# Mutating a minibinder against interleukin-12 receptor subunit beta-1

The target was a fibronectin type-III domain of human interleukin-12 receptor subunit beta-1.

Target sequence: GPRDLRCYRISSDRYECSWQYEGPTAGVSHFLRCCLSSGRCCYFAAGSATRLQFSDQAGVSVLYTVTLWVESWARNQTEKSPEVTLQLYNS

Starting minibinder, 90 residues: SPAAKIMARVEVFVDEEGRRIIRIRRSDVEASGLSEAEVEAFLARLQAELAARTGEPVWDASDEEPMEVAISEEEFEEAVEEALEWVEAQ

All structures and binding outcomes here were computed, and none was measured in an assay.

## Helix 3 and the loop after it

The first mutant was R45P+Q47V+A48S+P57V. In binder helix 3, R45 had rested against target W73, A48 against F31, Y43 and W73, and Q47 against Y43 while hydrogen-bonding to R33 and the C41 backbone. The binder's loop residue P57 had touched target F44. When it came to this set, predicted binding got far worse than for the starting design. No reliable pose emerged. A proline probably disturbed the helix, and valine could not make glutamine's side-chain hydrogen bonds, but neither effect was isolated.

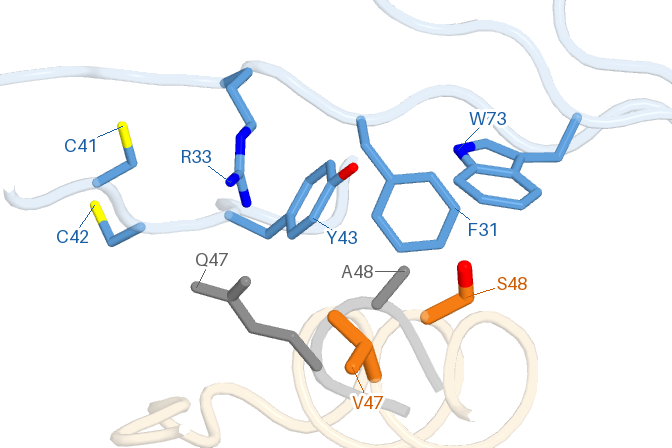
Q47V and A48S laid onto the earlier pose, with old side chains gray, new ones orange and target residues, including F31, R33, Y43 and W73, blue. Throughout, dashed lines are the polar contacts of just the one model drawn; only those that persist from model to model count as bonds in the text.

P57K+E65W replaced the binder proline beside target F44 and the glutamate that formed a salt bridge with target R40. The pair sharply weakened predicted affinity. K57 lay against target C42 and F44 and hydrogen-bonded to target Q57, but W65 only grazed R40, and binder Q47 lost its bond to R33. The lysine's new contacts apparently did not make up for what the pair gave away.

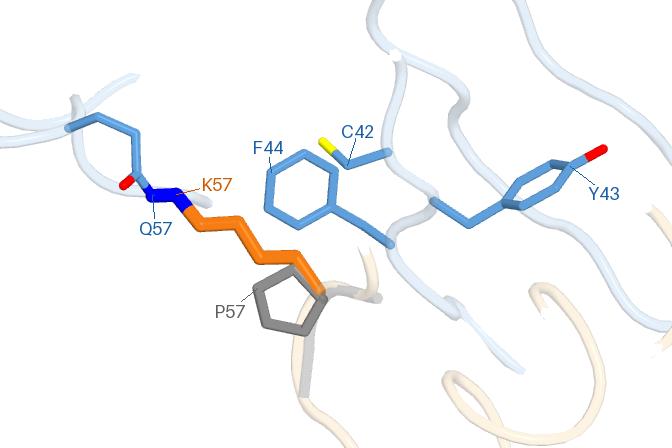
P57K beside target C42, Y43, F44 and Q57.

E36R+E88R reversed charges in binder helices 3 and 4, where neither glutamate had a lasting contact with the target. The computed binding call was essentially no change, so the starting design remained the running best. The arginines did not engage the target either, which probably explained the indifference.

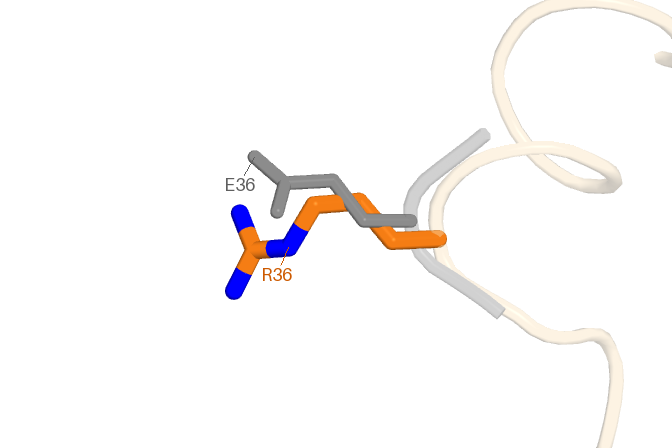
E36R, with no target residue near enough to draw.

Next came V58K+W59Y+W86Q+Q90H. Binder V58 had paired backbone to backbone with target Y43, and W59 had lain across target L36, R40, C41 and C42. Near the binder's C-terminus, W86 had leaned on target W73 and Q90 had brushed N76. Modelled against the target, this mutant showed a large loss in affinity. It could not be placed with confidence. Removing both tryptophans plausibly cost much buried surface, though the blame could not be divided among the mutations.

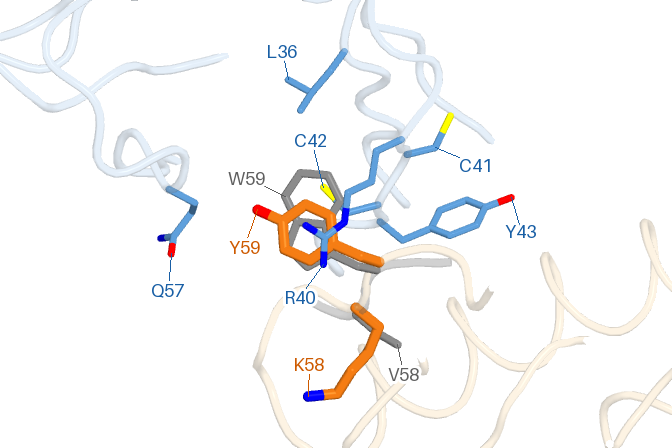
W59Y and V58K with target L36, R40, C41, C42, Y43 and Q57.

## Position 48 and the aromatic patch

A48L enlarged the helix 3 alanine that faced target F31, Y43 and W73. The takeaway was that predicted binding improved, and this mutant became the running best. Leucine met the same aromatic residues and probably filled the space between their rings better than a methyl group had. Its surroundings shifted too: binder P57 reached target C42 and D60 gained a salt bridge to R33, while Q47 lost its hydrogen bonds to R33 and C41, and A52 left F31.

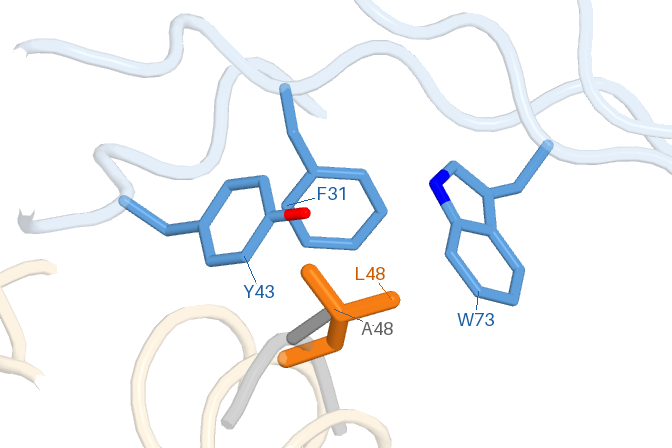
A48L facing target F31, Y43 and W73.

L48F+P57M+W59M+D60F changed that leucine along with much of the binder loop. P57 had touched target C42, F44 and Q57, and W59 had covered L36, R40, C41, C42 and Q57. Binder D60 had combined its R33 salt bridge with backbone pairing to target C41. In silico, affinity declined steeply relative to the running best. With no trustworthy pose to inspect, crowding at the aromatic patch and loss of the loop's anchoring side chains were both possible causes.

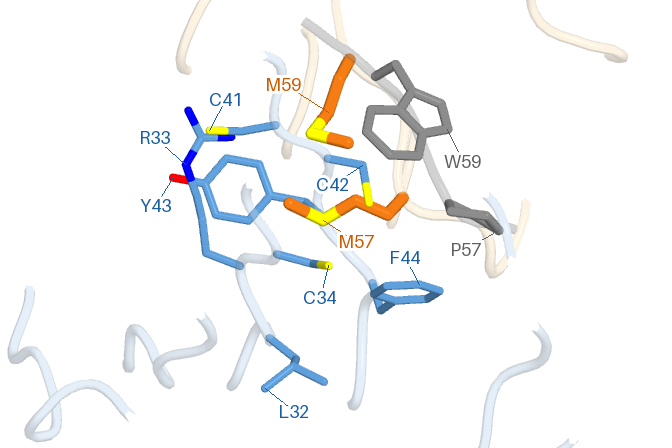
W59M and P57M laid onto the earlier pose, near target R33, C34, C41, C42, Y43 and F44.

A41R put a long, charged side chain at a helix 3 position that had no persistent target contact. As for predicted binding, it stayed about where it was, and the mutation was not kept. The arginine found no steady partner. Binder R45 lost its contact with target W73, which suggested that this contact was worth little.

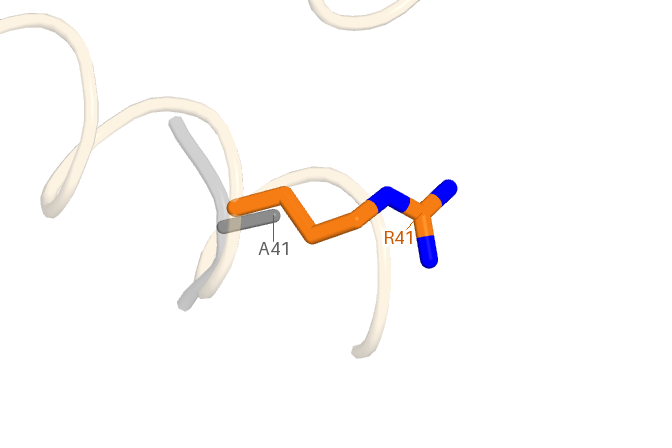
A41R, with no target residue within drawing range.

E36D+V39I+L43I+L48I made conservative swaps along binder helix 3. Of the old residues only L48 had consistently touched the target, at F31, Y43 and W73. Of note, the set improved predicted affinity, and it was carried forward whole as the running best.

I48 kept the same aromatic partners, and the other new residues stayed out of the interface. Binder Q47 regained its bond to the target C41 backbone, and D60 moved its salt bridge from R33 to R40, against which it also packed. Meanwhile binder A51 left Y43 and P57 left C42. The helix may have settled slightly differently, but no single mutation could take the credit.

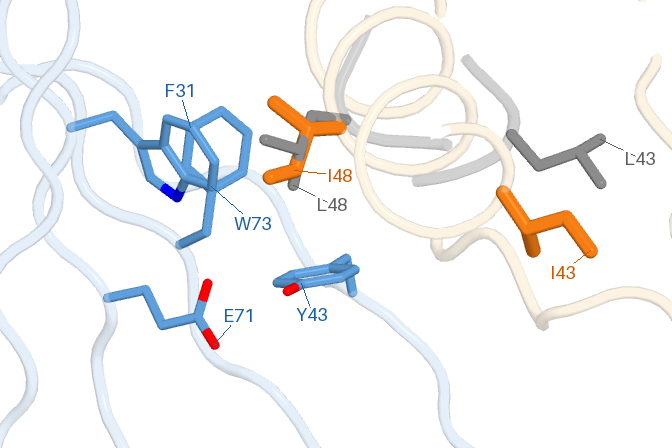
L48I and L43I, shown with target F31, Y43, E71 and W73.

## Along the target strand from R40 to F44

V58R+D60V altered the binder loop residues that paired with the target's backbone, V58 with Y43 and D60 with C41. D60 had also held target R40 through packing, a hydrogen bond and the salt bridge. The predicted binding call was a heavy loss. The binder had no dependable placement. Valine removed the carboxylate that had complemented R40, and an added arginine may have been unwelcome near target R33 and R40, though the two changes were not tested apart.

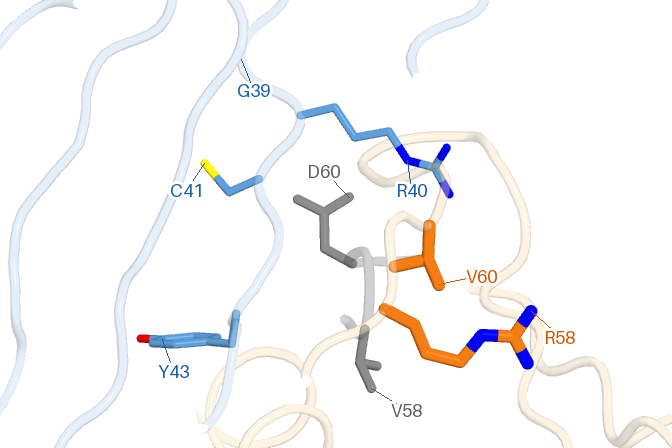
D60V and V58R laid onto the earlier pose, beside target G39, R40, C41 and Y43.

W59F shrank the binder ring that spanned target L36, R40, C41 and C42. Set against the target, this mutant showed a large loss in computed affinity. Phenylalanine still touched R40, C41 and C42 but no longer reached L36. Next door, binder D60 lost its packing on R40 and a hydrogen bond to the C41 backbone, and renewed contacts from A51 to Y43 and P57 to C42 did not compensate. As a single mutation, it suggested that being aromatic was not enough here and that the site needed the indole's full reach.

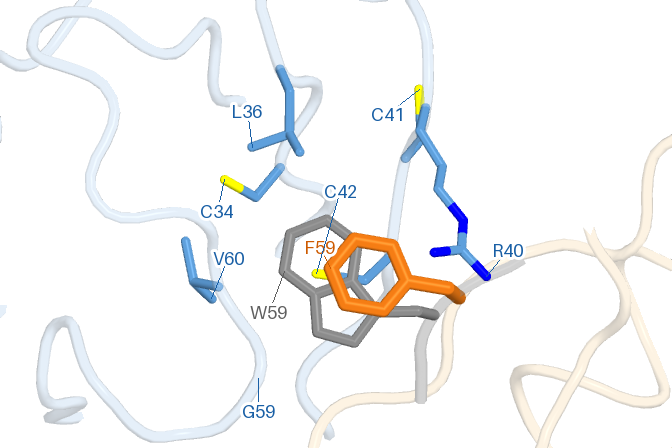
W59F among target C34, L36, R40, C41 and C42.

In Q47Y+E65Q, the old binder glutamine had hydrogen-bonded to the target C41 backbone and lain against Y43, while the glutamate had packed and paired its charge with target R40. The upshot was that predicted binding deteriorated badly. Y47 kept the Y43 contact without the hydrogen bond, and Q65 hardly reached R40. Binder D60 traded R40 for R33 and lost a bond to the C41 backbone, while P57 picked up C42. The polar network along the strand seemed to have loosened, through either mutation or both.

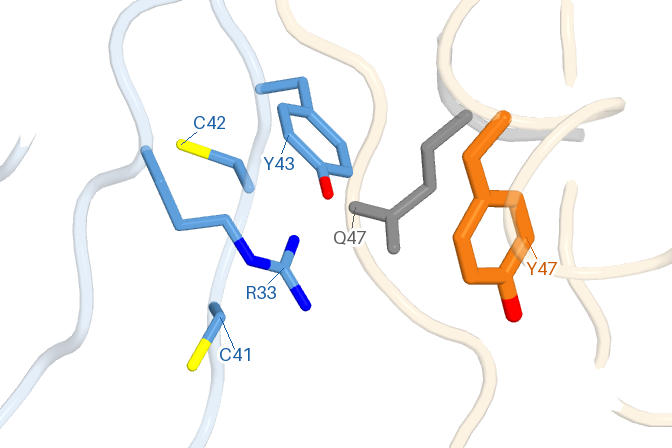
Q47Y near target R33, C41, C42 and Y43.

## The helix face over Y43 and W73

A44I+I48L changed positions one turn apart on binder helix 3. A44 had only skimmed target Y43, whereas I48 had sat on F31, Y43 and W73. In silico, affinity improved over the running best, and this mutant took its place. I44 now pressed against Y43 and W73, L48 kept the existing partners, and binder D60 stopped packing on R40. Wider hydrophobic cover from position 44 was a likely reason, although the return to leucine at 48 could also have contributed.

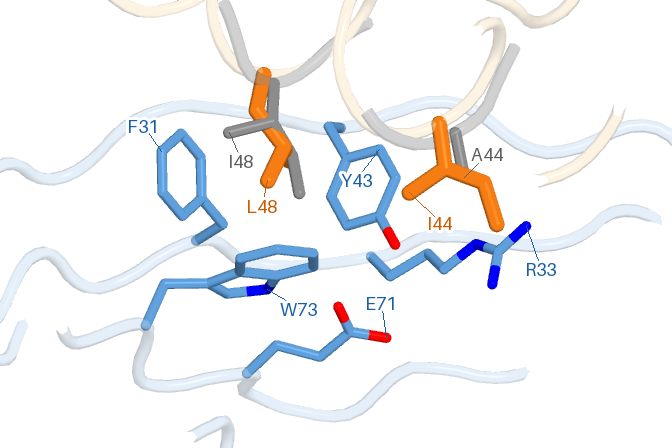
I48L and A44I with target F31, R33, Y43, E71 and W73.

## Position 65 beside target R40

E65A removed the binder carboxylate that lay against target R40 and formed a salt bridge with it. When it came to this truncation, expected binding stayed roughly where it was, and E65 was retained. Alanine still touched R40, so the salt bridge looked dispensable, perhaps because binder D60 also paired with that arginine. This hinted that the earlier losses involving E65W and E65Q had causes beyond the missing charge.

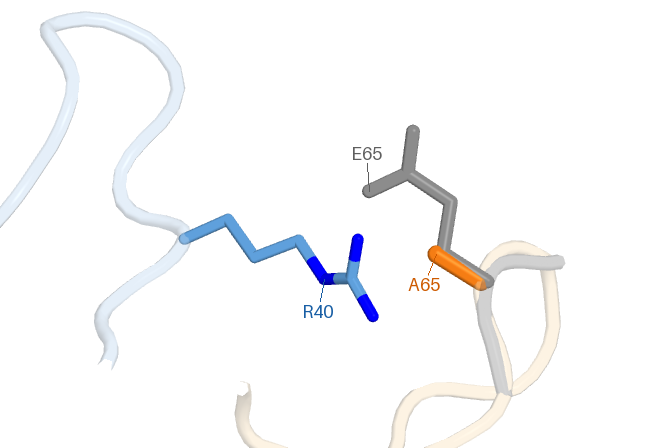
E65A next to target R40.

E65D kept the charge that the glutamate had offered target R40, on a side chain one carbon shorter. It left predicted affinity much as it was and was not adopted. Aspartate contacted R40 without forming the salt bridge, again implying that this ion pair added little.

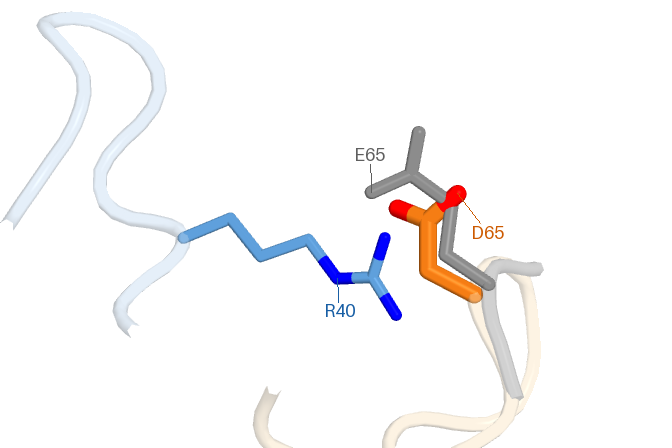
E65D next to target R40.

## Hydrophobic contacts at 44, 48 and 59

I44W placed a much larger side chain where the binder's isoleucine had met target Y43 and W73. The modelled binding call was a loss. Tryptophan touched both residues and even hydrogen-bonded to Y43, and binder A51 reached Y43 too, but D60 lost a hydrogen bond to the target C41 backbone. The bulky ring may have nudged the binder out of its best fit, so that added local contacts brought no net benefit.

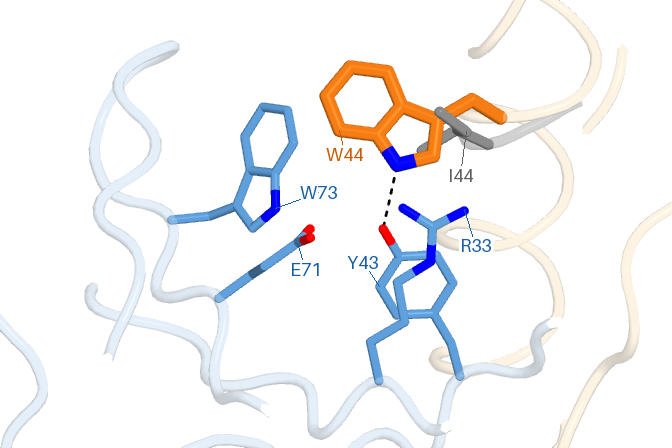
I44W with target R33, Y43, E71 and W73.

I44V trimmed one carbon from the same isoleucine over target Y43 and W73. Evaluated against the target, this mutant showed no real change in predicted affinity, and I44 stayed. Valine held both contacts, so a compact, beta-branched side chain appeared to be sufficient.

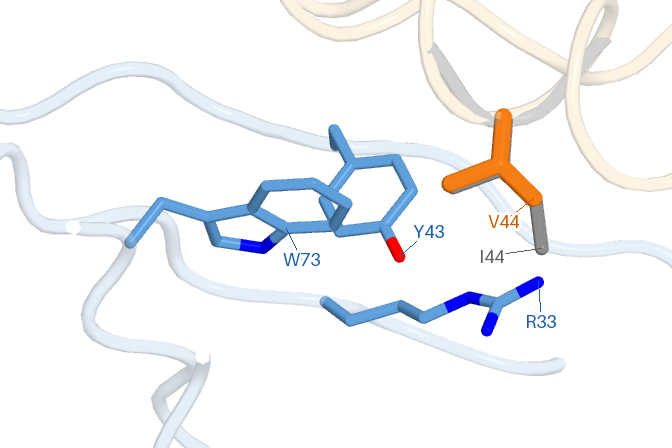
I44V with target R33, Y43 and W73.

L48F+W59R replaced the binder leucine on target F31, Y43 and W73 and the tryptophan on L36, R40, C41 and C42. In silico, affinity fell far below that of the running best. No convincing pose was found. Arginine removed the indole and would have put a positive charge beside target R40, which, given W59F, could have explained the loss by itself. L48F was never tried alone, so its share remained unknown.

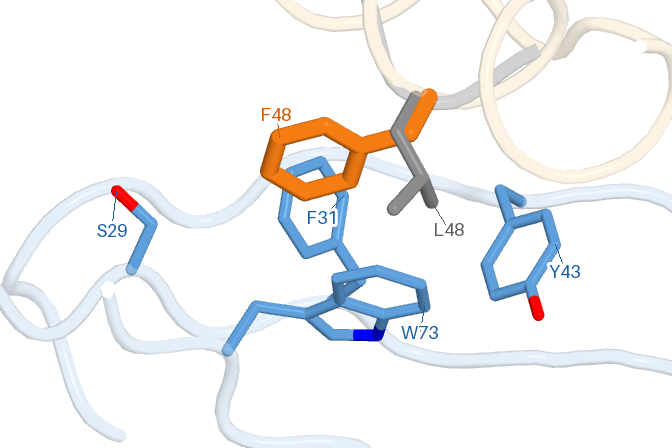
L48F laid onto the earlier pose, near target S29, F31, Y43 and W73.

## The whole interface

The best design overall came from the A44I+I48L mutant and differed from the start by E36D+V39I+L43I+A44I+A48L. Its predicted binding was far better than the starting design's, and its interface was modelled with confidence.

Final sequence: SPAAKIMARVEVFVDEEGRRIIRIRRSDVEASGLSDAEIEAFIIRLQLELAARTGEPVWDASDEEPMEVAISEEEFEEAVEEALEWVEAQ

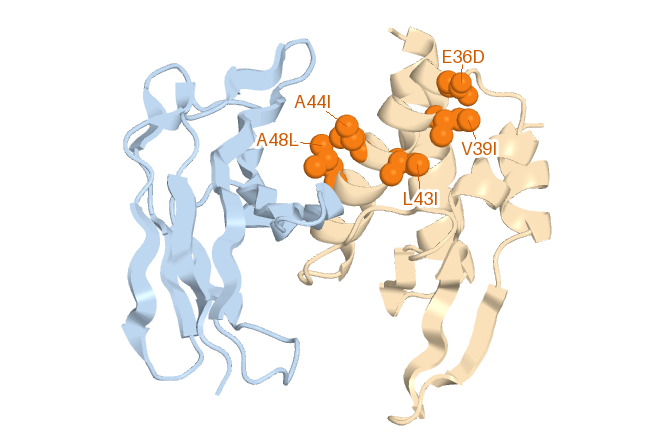
The final complex, with the target pale blue, the binder pale orange and side chains that differ from the start as orange spheres.

Over the target's aromatic patch of F31, Y43 and W73, the predictions favored medium-sized aliphatic side chains: leucine or isoleucine at binder position 48, and isoleucine or valine at 44. Binder W86 also rested on W73, though its value was never tested alone.

Along the target strand from R40 to F44, they favored backbone pairing from binder positions 58 and 60, with a tryptophan at 59 reaching L36. The best design also kept an aspartate at 60 for target R40, a glutamine at 47 for the C41 backbone and a proline at 57 on F44, each changed only in combinations that fared far worse. Position 65 accepted glutamate, aspartate or alanine, and arginines away from the interface made little difference.

The predictions argued most directly against shrinking W59 or putting a tryptophan at 44. Less directly, they argued against a proline within helix 3 and against stripping out the polar side chains at 47 and 60.